How does a binder grip a surface where oily and charged side chains lie side by side? The helices at this site present Ile22, Val33, Phe46, Tyr49 and Leu52 among the charges of Arg15, Glu19, Arg23, Lys26, Asp34 and Glu53. Covering nonpolar groups is generally favorable, but covering a charge strips away water that a polar partner must replace.

The target is a bacteriophage CI repressor helix-turn-helix domain-containing protein from Pseudomonadota: MAKINWKKERGTSMRHAMELCIRFAKDTHNLSVDQIADLMGEASHFTLYKWLESGRMPAIKIRPFEHACRCDYVTYYLACSANKLVINMPTGRKSQHKELNELSIFSHTVIAQLINFWEGKEEQDTVIQSITLLIEDLAHQRGNVAKQQQPELNLEAAE

The starting binder is a nanobody, numbered sequentially along its chain: QVQLVESGGGSVQAGGSLRLSCVASGDTSRIKNLGWFRQAPGKEREGVAALSILLGKTYYADSVKGRFTVSLDNAKNTVYLQMNSLKPEDTALYYCAAINPFTMGFLKPEKYAYWGQGTQVTVSA

The two are predicted to dock like this:
Amino acid sequence: MAKINWKKERGTSMRHAMELCIRFAKDTHNLSVDQIADLMGEASHFTLYKWLESGRMPAIKIRPFEHACRCDYVTYYLACSANKLVINMPTGRKSQHKELNELSIFSHTVIAQLINFWEGKEEQDTVIQSITLLIEDLAHQRGNVAKQQQPELNLEAAE
Amino acid sequence: QVQLVESGGGSVQAGGSLRLSCVASGDTSRIKNLGWFRQAPGKEREGVAALSILLGKTYYADSVKGRFTVSLDNAKNTVYLQMNSLKPEDTALYYCAAINPFTMGFLKPEKYAYWGQGTQVTVSA
Repeated sequence: MAKINWKKERGTSMRHAMELCIRFAKDTHNLSVDQIADLMGEASHFTLYKWLESGRMPAIKIRPFEHACRCDYVTYYLACSANKLVINMPTGRKSQHKELNELSIFSHTVIAQLINFWEGKEEQDTVIQSITLLIEDLAHQRGNVAKQQQPELNLEAAE
Repeated sequence: QVQLVESGGGSVQAGGSLRLSCVASGDTSRIKNLGWFRQAPGKEREGVAALSILLGKTYYADSVKGRFTVSLDNAKNTVYLQMNSLKPEDTALYYCAAINPFTMGFLKPEKYAYWGQGTQVTVSA
């Protein structure tokens, strides 16, 4: 079978999104459906089988399921169905001291790639990946700005 | 559209072995269940053995457990039924079947959408 591009693959239905999670877990982490059910804390593996058959997973189980599979295809499906874009929160990354000068340079690089794409000089997947990285970098800066007014910086005072 | 073509049927004496093959073609990438079914004259079609691709598990009718083995060769899009210790009661027309959506009705013929033409297996005493 052709190799799946896990960064591009998206579910077209709730059932398809759940199946993508199962396949990702098997192909990438060698996890069986039974192991996924165990990680979710399900007393019976048949409960997960029923959800896979029906496409009707309880909403409260979506995040445990995706966490066990280590992927987010159900979240992507739900967000894309609502015309939303999903980006990663900047965690576990070298997030400190990415200077605004570096961000400015990277922004211009991405814009140049966009120009080259419309001139037929750049691959679609390359440009989409660069735009996604820029959006994540900007989301990190947005989070930094939001923290300047975050009451939790003074937890004992804010309670 | 999925097409299934069985082969490997024939005549054998009781205690003998046969291996059935079923080659799948068309839009096979989304198939979730593959199964072998059989129909003896005057009887209803019954499930023999099935493989759930999604679960990675095999299922067998009680009458064939320990004697039959279902397996899949993904590279060839071929499902096999290895039949050992054959009995006259195994005489039937054997069908390969498949279905796209995952189902827990692994041996229930009414759950399967795609069917082969069948291959005859005859086991003489």

All structures and binding effects here are computed, and none is measured. Each step is compared with the working design, the best so far.

Step 1 is Phe102His, and the predicted change in binding is a decrease. In the binder's CDR3 loop, Phe102 rests against target Tyr49, Leu52 and Glu53. Histidine loses Tyr49, although binder Lys57 now leans on that ring. The smaller, more polar side chain probably covers this patch less well, so phenylalanine stays.

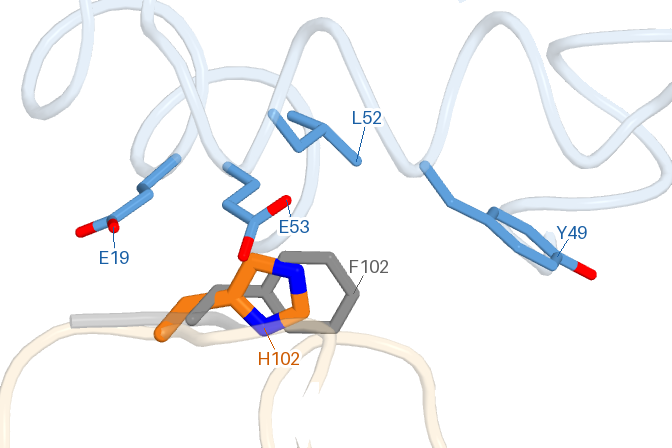
Phe102His beside target Glu19, Tyr49, Leu52 and Glu53, with the old side chain gray, the new one orange and target residues blue. Each close-up shows one of several predicted models, with close polar atoms joined by dashes; the text follows the consensus of the predictions, so the two can differ.

Step 2, Leu54Ile + Leu55Pro + Pro101Arg, seems to hurt predicted binding badly. Beforehand, CDR2's Leu54 meets target Glu19, Ile22 and Leu52, Leu55 covers Val33 and Tyr49, and CDR3's Pro101 grazes Arg15. The variant has no reliable pose and is dropped. Proline may distort CDR2, or arginine may repel Arg15, but the effects cannot be separated.

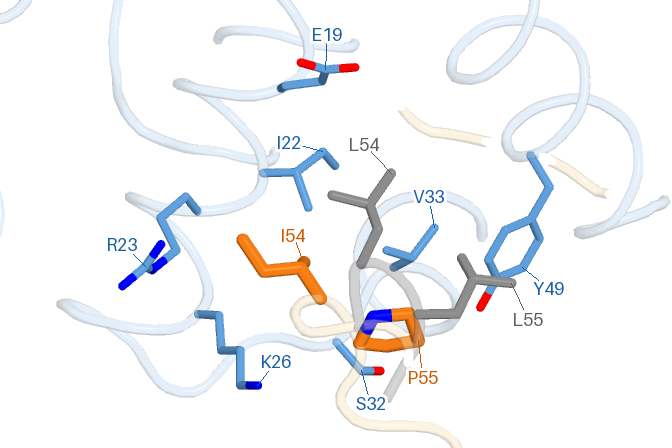
Leu54Ile and Leu55Pro with target Glu19, Ile22, Arg23, Lys26, Val33 and Tyr49.

Following Pro101Asp in step 3, predicted binding is enhanced. Where proline only brushes target Arg15, aspartate lies against it and forms a salt bridge. The backbone of binder Phe102 also gains a hydrogen bond to Arg15, while Leu54 loses touch with target Leu52. Engaging the arginine plausibly outweighs that loss, and this becomes the working design.

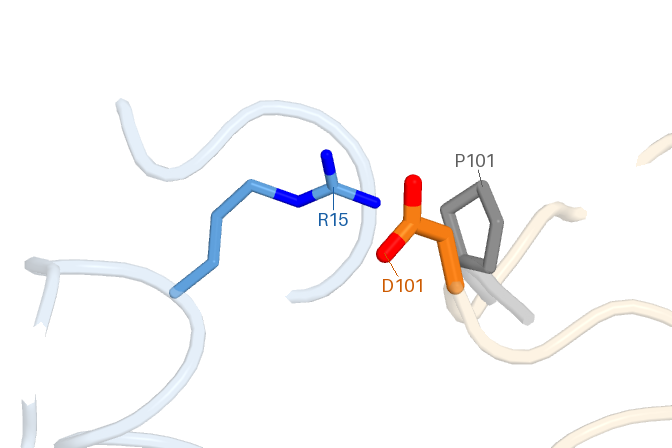
Pro101Asp next to target Arg15.

For step 4, Ser29Gly + Leu55Arg + Met104Glu, modelled binding deteriorates sharply. Ser29 in CDR1 only skims target Arg23, but Leu55 covers Val33 and Tyr49, and CDR3's Met104 spans Phe46, Tyr49, Lys50 and Glu53. No convincing pose emerges. Putting charges on this largely nonpolar surface is a likely cause, though no single substitution can be blamed. None is kept.

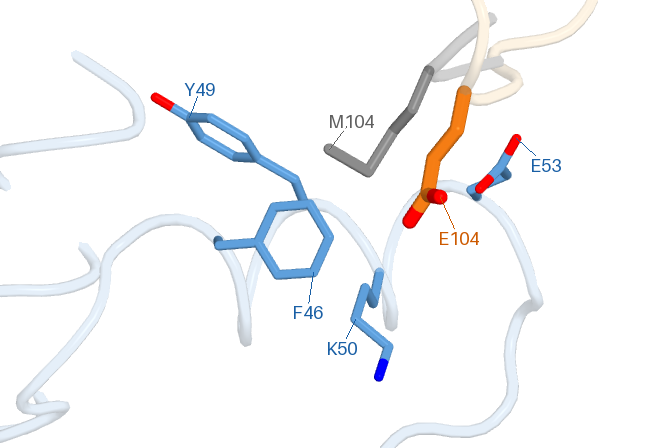
Met104Glu, laid onto the earlier design's pose, with target Phe46, Tyr49, Lys50 and Glu53.

With Lys32Glu + Leu54Gly + Gly105Ala in place at step 5, the binder is predicted to fall far short of the working design. CDR1's Lys32 forms a salt bridge with target Glu19, so glutamate would set like charges together. Glycine removes the Leu54 side chain that meets Glu19 and Ile22, while Gly105 in CDR3 hardly reaches Glu53. Without a dependable pose these remain possible explanations, and the variant is discarded.

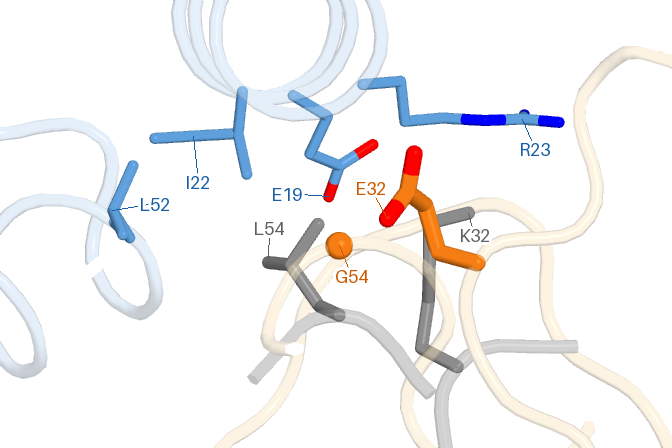
Leu54Gly and Lys32Glu with target Glu19, Ile22, Arg23 and Leu52.

With Lys32Ser + Gly56Asp + Asp101His in step 6, the binder is expected to bind more tightly. Ser32 trades the lysine's salt bridge for hydrogen bonds to target Glu19 and Arg23. In CDR2, Asp56 just reaches Lys26, where glycine makes no lasting contact. His101 still lies against Arg15, but the salt bridge and Phe102's backbone bond to that arginine disappear.

Elsewhere in CDR1, Thr28 now touches target Met1 and hydrogen-bonds to the Ala2 backbone, and the Ser29 backbone bonds to Arg23. A small residue at 32 may let this loop settle closer, but the credit belongs to the set, which enters the working design together.

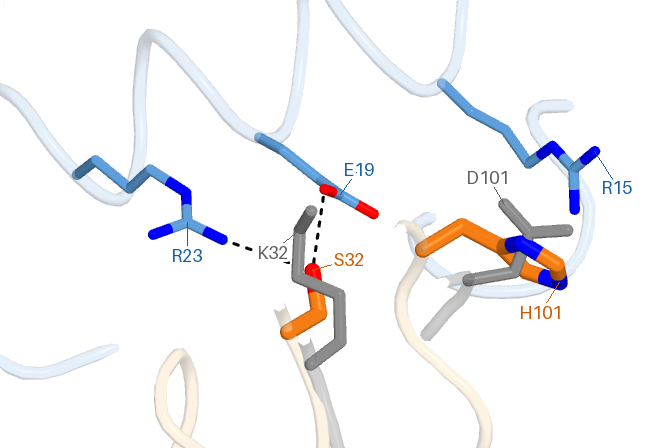
Lys32Ser and Asp101His with target Arg15, Glu19 and Arg23.

Step 7 is Ser29Asn + Ser32Asn + Leu54Ile, and the computed effect on binding is a decrease. Asn29 keeps the backbone bond to target Arg23 and adds contact with Ala2. Asn32, however, loses serine's hydrogen bonds and merely grazes Arg23. Ile54 retains only Ile22, whereas leucine also reaches Glu19 and Arg23. These losses plausibly dominate, and the working design stands.

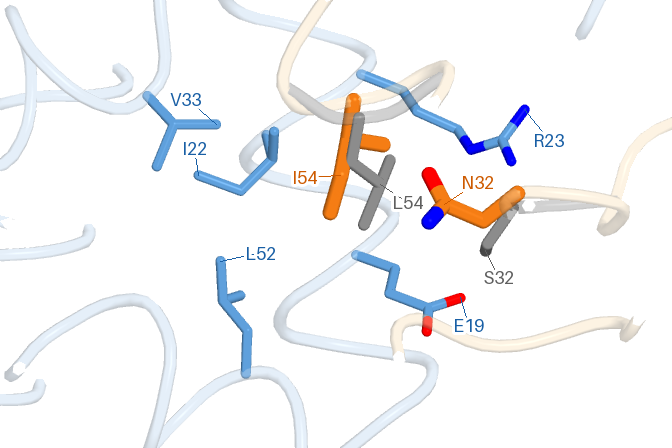
Leu54Ile and Ser32Asn with target Glu19, Ile22, Arg23, Val33 and Leu52.

Step 8, Phe102Lys, appears to damage predicted binding severely. Lysine forms a salt bridge with target Glu53 but abandons Tyr49, Leu52 and a backbone bond to Glu19. Binder Ser32 and Thr28 also lose their hydrogen bonds, although Asp56 pairs with Lys26 and His101 bonds to Glu19. The new polar contacts apparently cannot replace the ring's fit, so Phe102 remains.

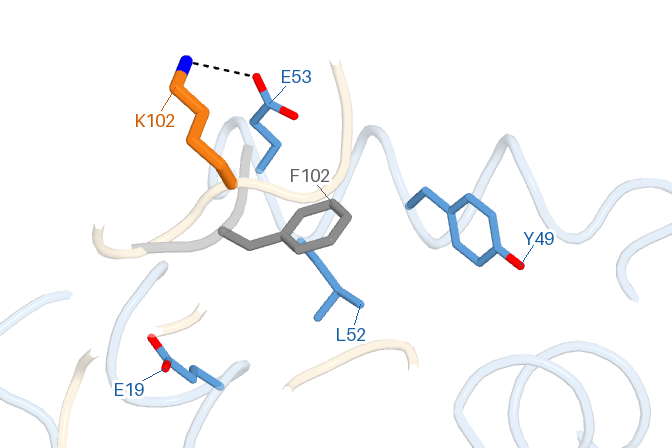
Phe102Lys with target Glu19, Tyr49, Leu52 and Glu53.

Following Ile31Glu + Leu54Trp + Met104Arg in step 9, predicted binding is greatly reduced. In the working design, CDR1's Ile31 touches target Met1 and bonds to Arg23 through its backbone, Leu54 sits against Ile22 and its neighbors, and Met104 covers Phe46 and Tyr49. The variant cannot be placed with confidence and is set aside. Added charge at nonpolar contacts or tryptophan's bulk could be responsible.

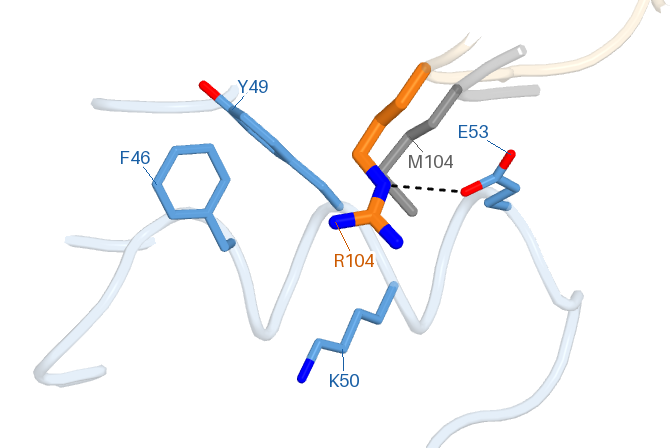
Met104Arg with target Phe46, Tyr49, Lys50 and Glu53.

For Leu34Ile in step 10, modelled binding persists essentially unchanged. Either side chain at this CDR1 position makes only glancing contact with target Met1, so exchanging these isomers probably matters little to the interface. Leucine stays.

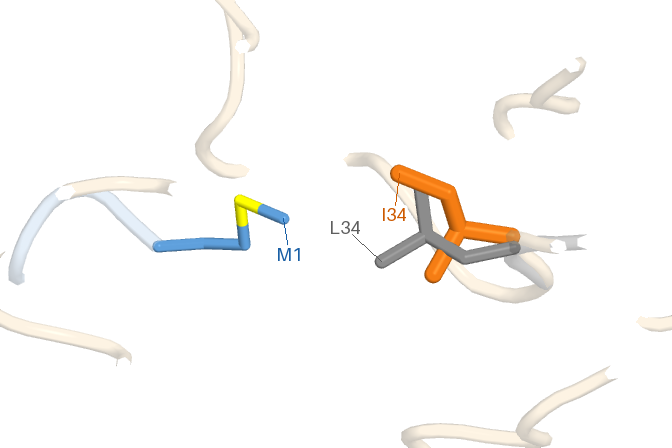
Leu34Ile near target Met1.

With Ser32Tyr in place at step 11, the binder is predicted to underperform the working design by a wide margin. Tyrosine lies against target Glu19 and Arg23 without serine's hydrogen bonds. The backbones of binder Arg30 and Ile31 also lose their bonds to Arg23, while Asp56 gains contact with Lys26. The large ring seems to disturb how CDR1 is seated, and serine is retained.

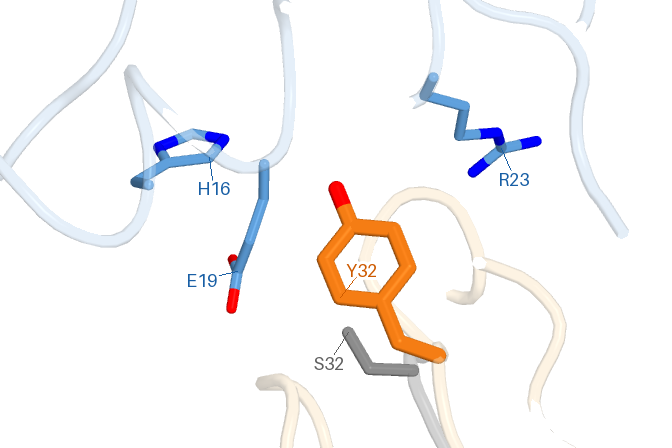
Ser32Tyr with target His16, Glu19 and Arg23.

With Phe102Tyr in step 12, the binder is expected to bind much less tightly. Yet tyrosine preserves the contacts with target Tyr49, Leu52 and Glu53 and the backbone bond to Glu19, and binder Asp56 gains a salt bridge to Lys26. The contacts do not explain this result. Burying the added hydroxyl may be costly, consistent with the other polar replacements here. Phenylalanine stays.

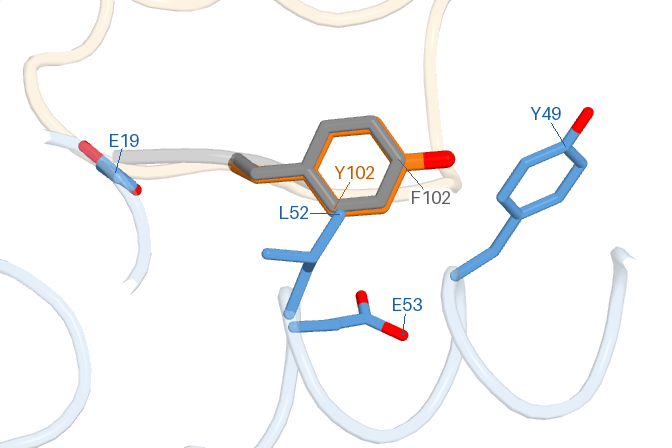
Phe102Tyr with target Glu19, Tyr49, Leu52 and Glu53.

Step 13 is Ser32Asn + Leu54Ile + Asp56Gly, and the predicted change in binding is a decrease. Asn32 again forfeits the hydrogen bonds to target Glu19 and Arg23, Ile54 keeps Ile22 and Arg23 but loses Glu19, and Gly56 skims Lys26 as aspartate does. Binder Arg30 loses its backbone bond to Arg23. The pair shared with step 7 is the likely culprit, though neither member is tested alone, and the set is dropped.

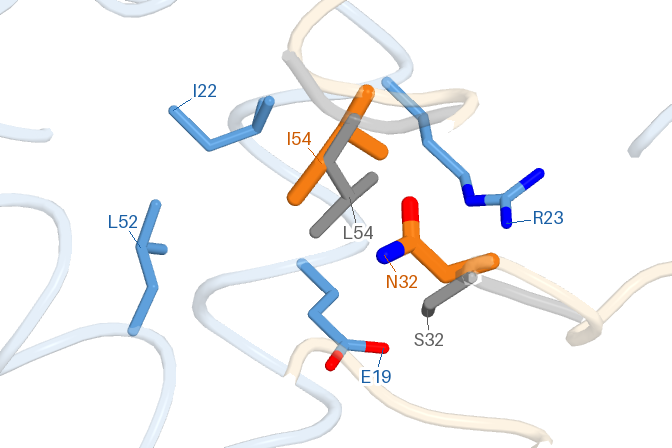
Leu54Ile and Ser32Asn with target Glu19, Ile22, Arg23 and Leu52.

Step 14, Asp56Glu, seems not to matter for predicted binding. The longer side chain turns a slight touch on target Lys26 into a salt bridge, but the backbone of binder Ile53 loses its hydrogen bond to the same lysine. Gain and loss may cancel, and Asp56 remains.

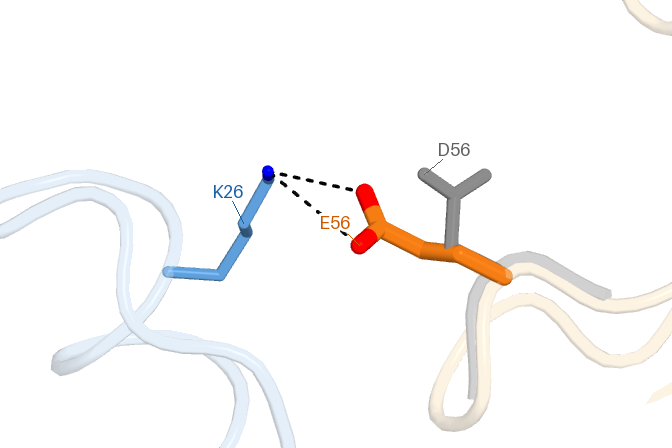
Asp56Glu beside target Lys26.

Following Phe102Glu in step 15, predicted binding is drastically reduced. The ring that covers target Tyr49 and Leu52 gives way to a carboxylate, and no credible pose is found. Lost nonpolar contact, perhaps compounded by repulsion from Glu53, is a reasonable explanation. The substitution is not kept.

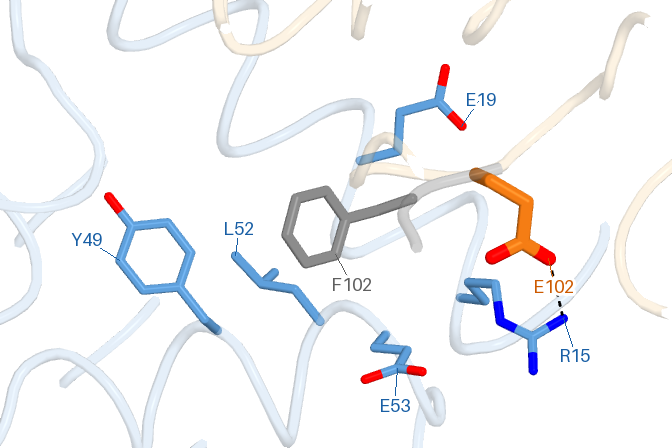
Phe102Glu with target Arg15, Glu19, Tyr49, Leu52 and Glu53.

The best design overall comes from step 6 and differs from the start by Lys32Ser + Gly56Asp + Pro101His. It is predicted to bind far better than the starting nanobody, with moderate confidence in the modelled interface.

Its sequence is: QVQLVESGGGSVQAGGSLRLSCVASGDTSRISNLGWFRQAPGKEREGVAALSILLDKTYYADSVKGRFTVSLDNAKNTVYLQMNSLKPEDTALYYCAAINHFTMGFLKPEKYAYWGQGTQVTVSA

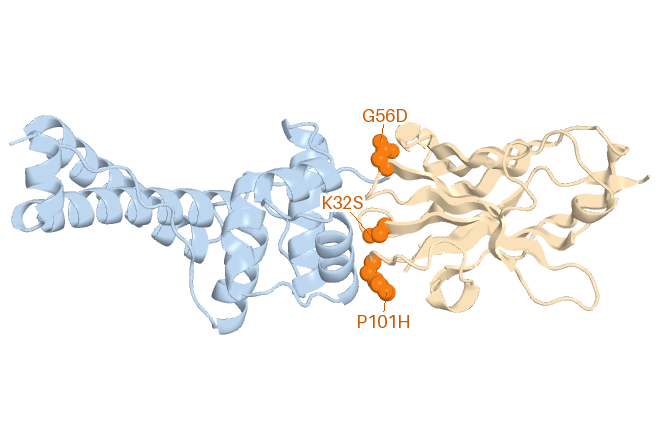
The final complex, with the target pale blue, the binder pale orange and side chains that differ from the start as orange spheres.

For this target, the predictions favor nonpolar cover for the nonpolar patches. The clearest case is phenylalanine at binder position 102, against target Tyr49 and Leu52. They also support keeping Leu54 on target Ile22, Leu55 on Val33 and Tyr49, and Met104 on Phe46 and Tyr49, though these are only ever changed alongside other residues.

Around those patches, the favored design supplies polar partners. A small serine at binder position 32 bonds to target Glu19 and Arg23, and the adjacent CDR1 backbone also holds Arg23. Aspartate or histidine at 101 engages Arg15, while either acid serves at 56 near Lys26. Binder Lys57 pairs with target Asp34, Thr103 bonds to Glu53, and framework Asn74 and Asn77 hold Met1, although no step tests these residues.

The predictions disfavor polar or charged replacements at 102, a bulky ring at 32, and combinations that put charges at 55 or 104. A new salt bridge is not enough to improve predicted binding when it comes at the cost of nonpolar contact or existing hydrogen bonds.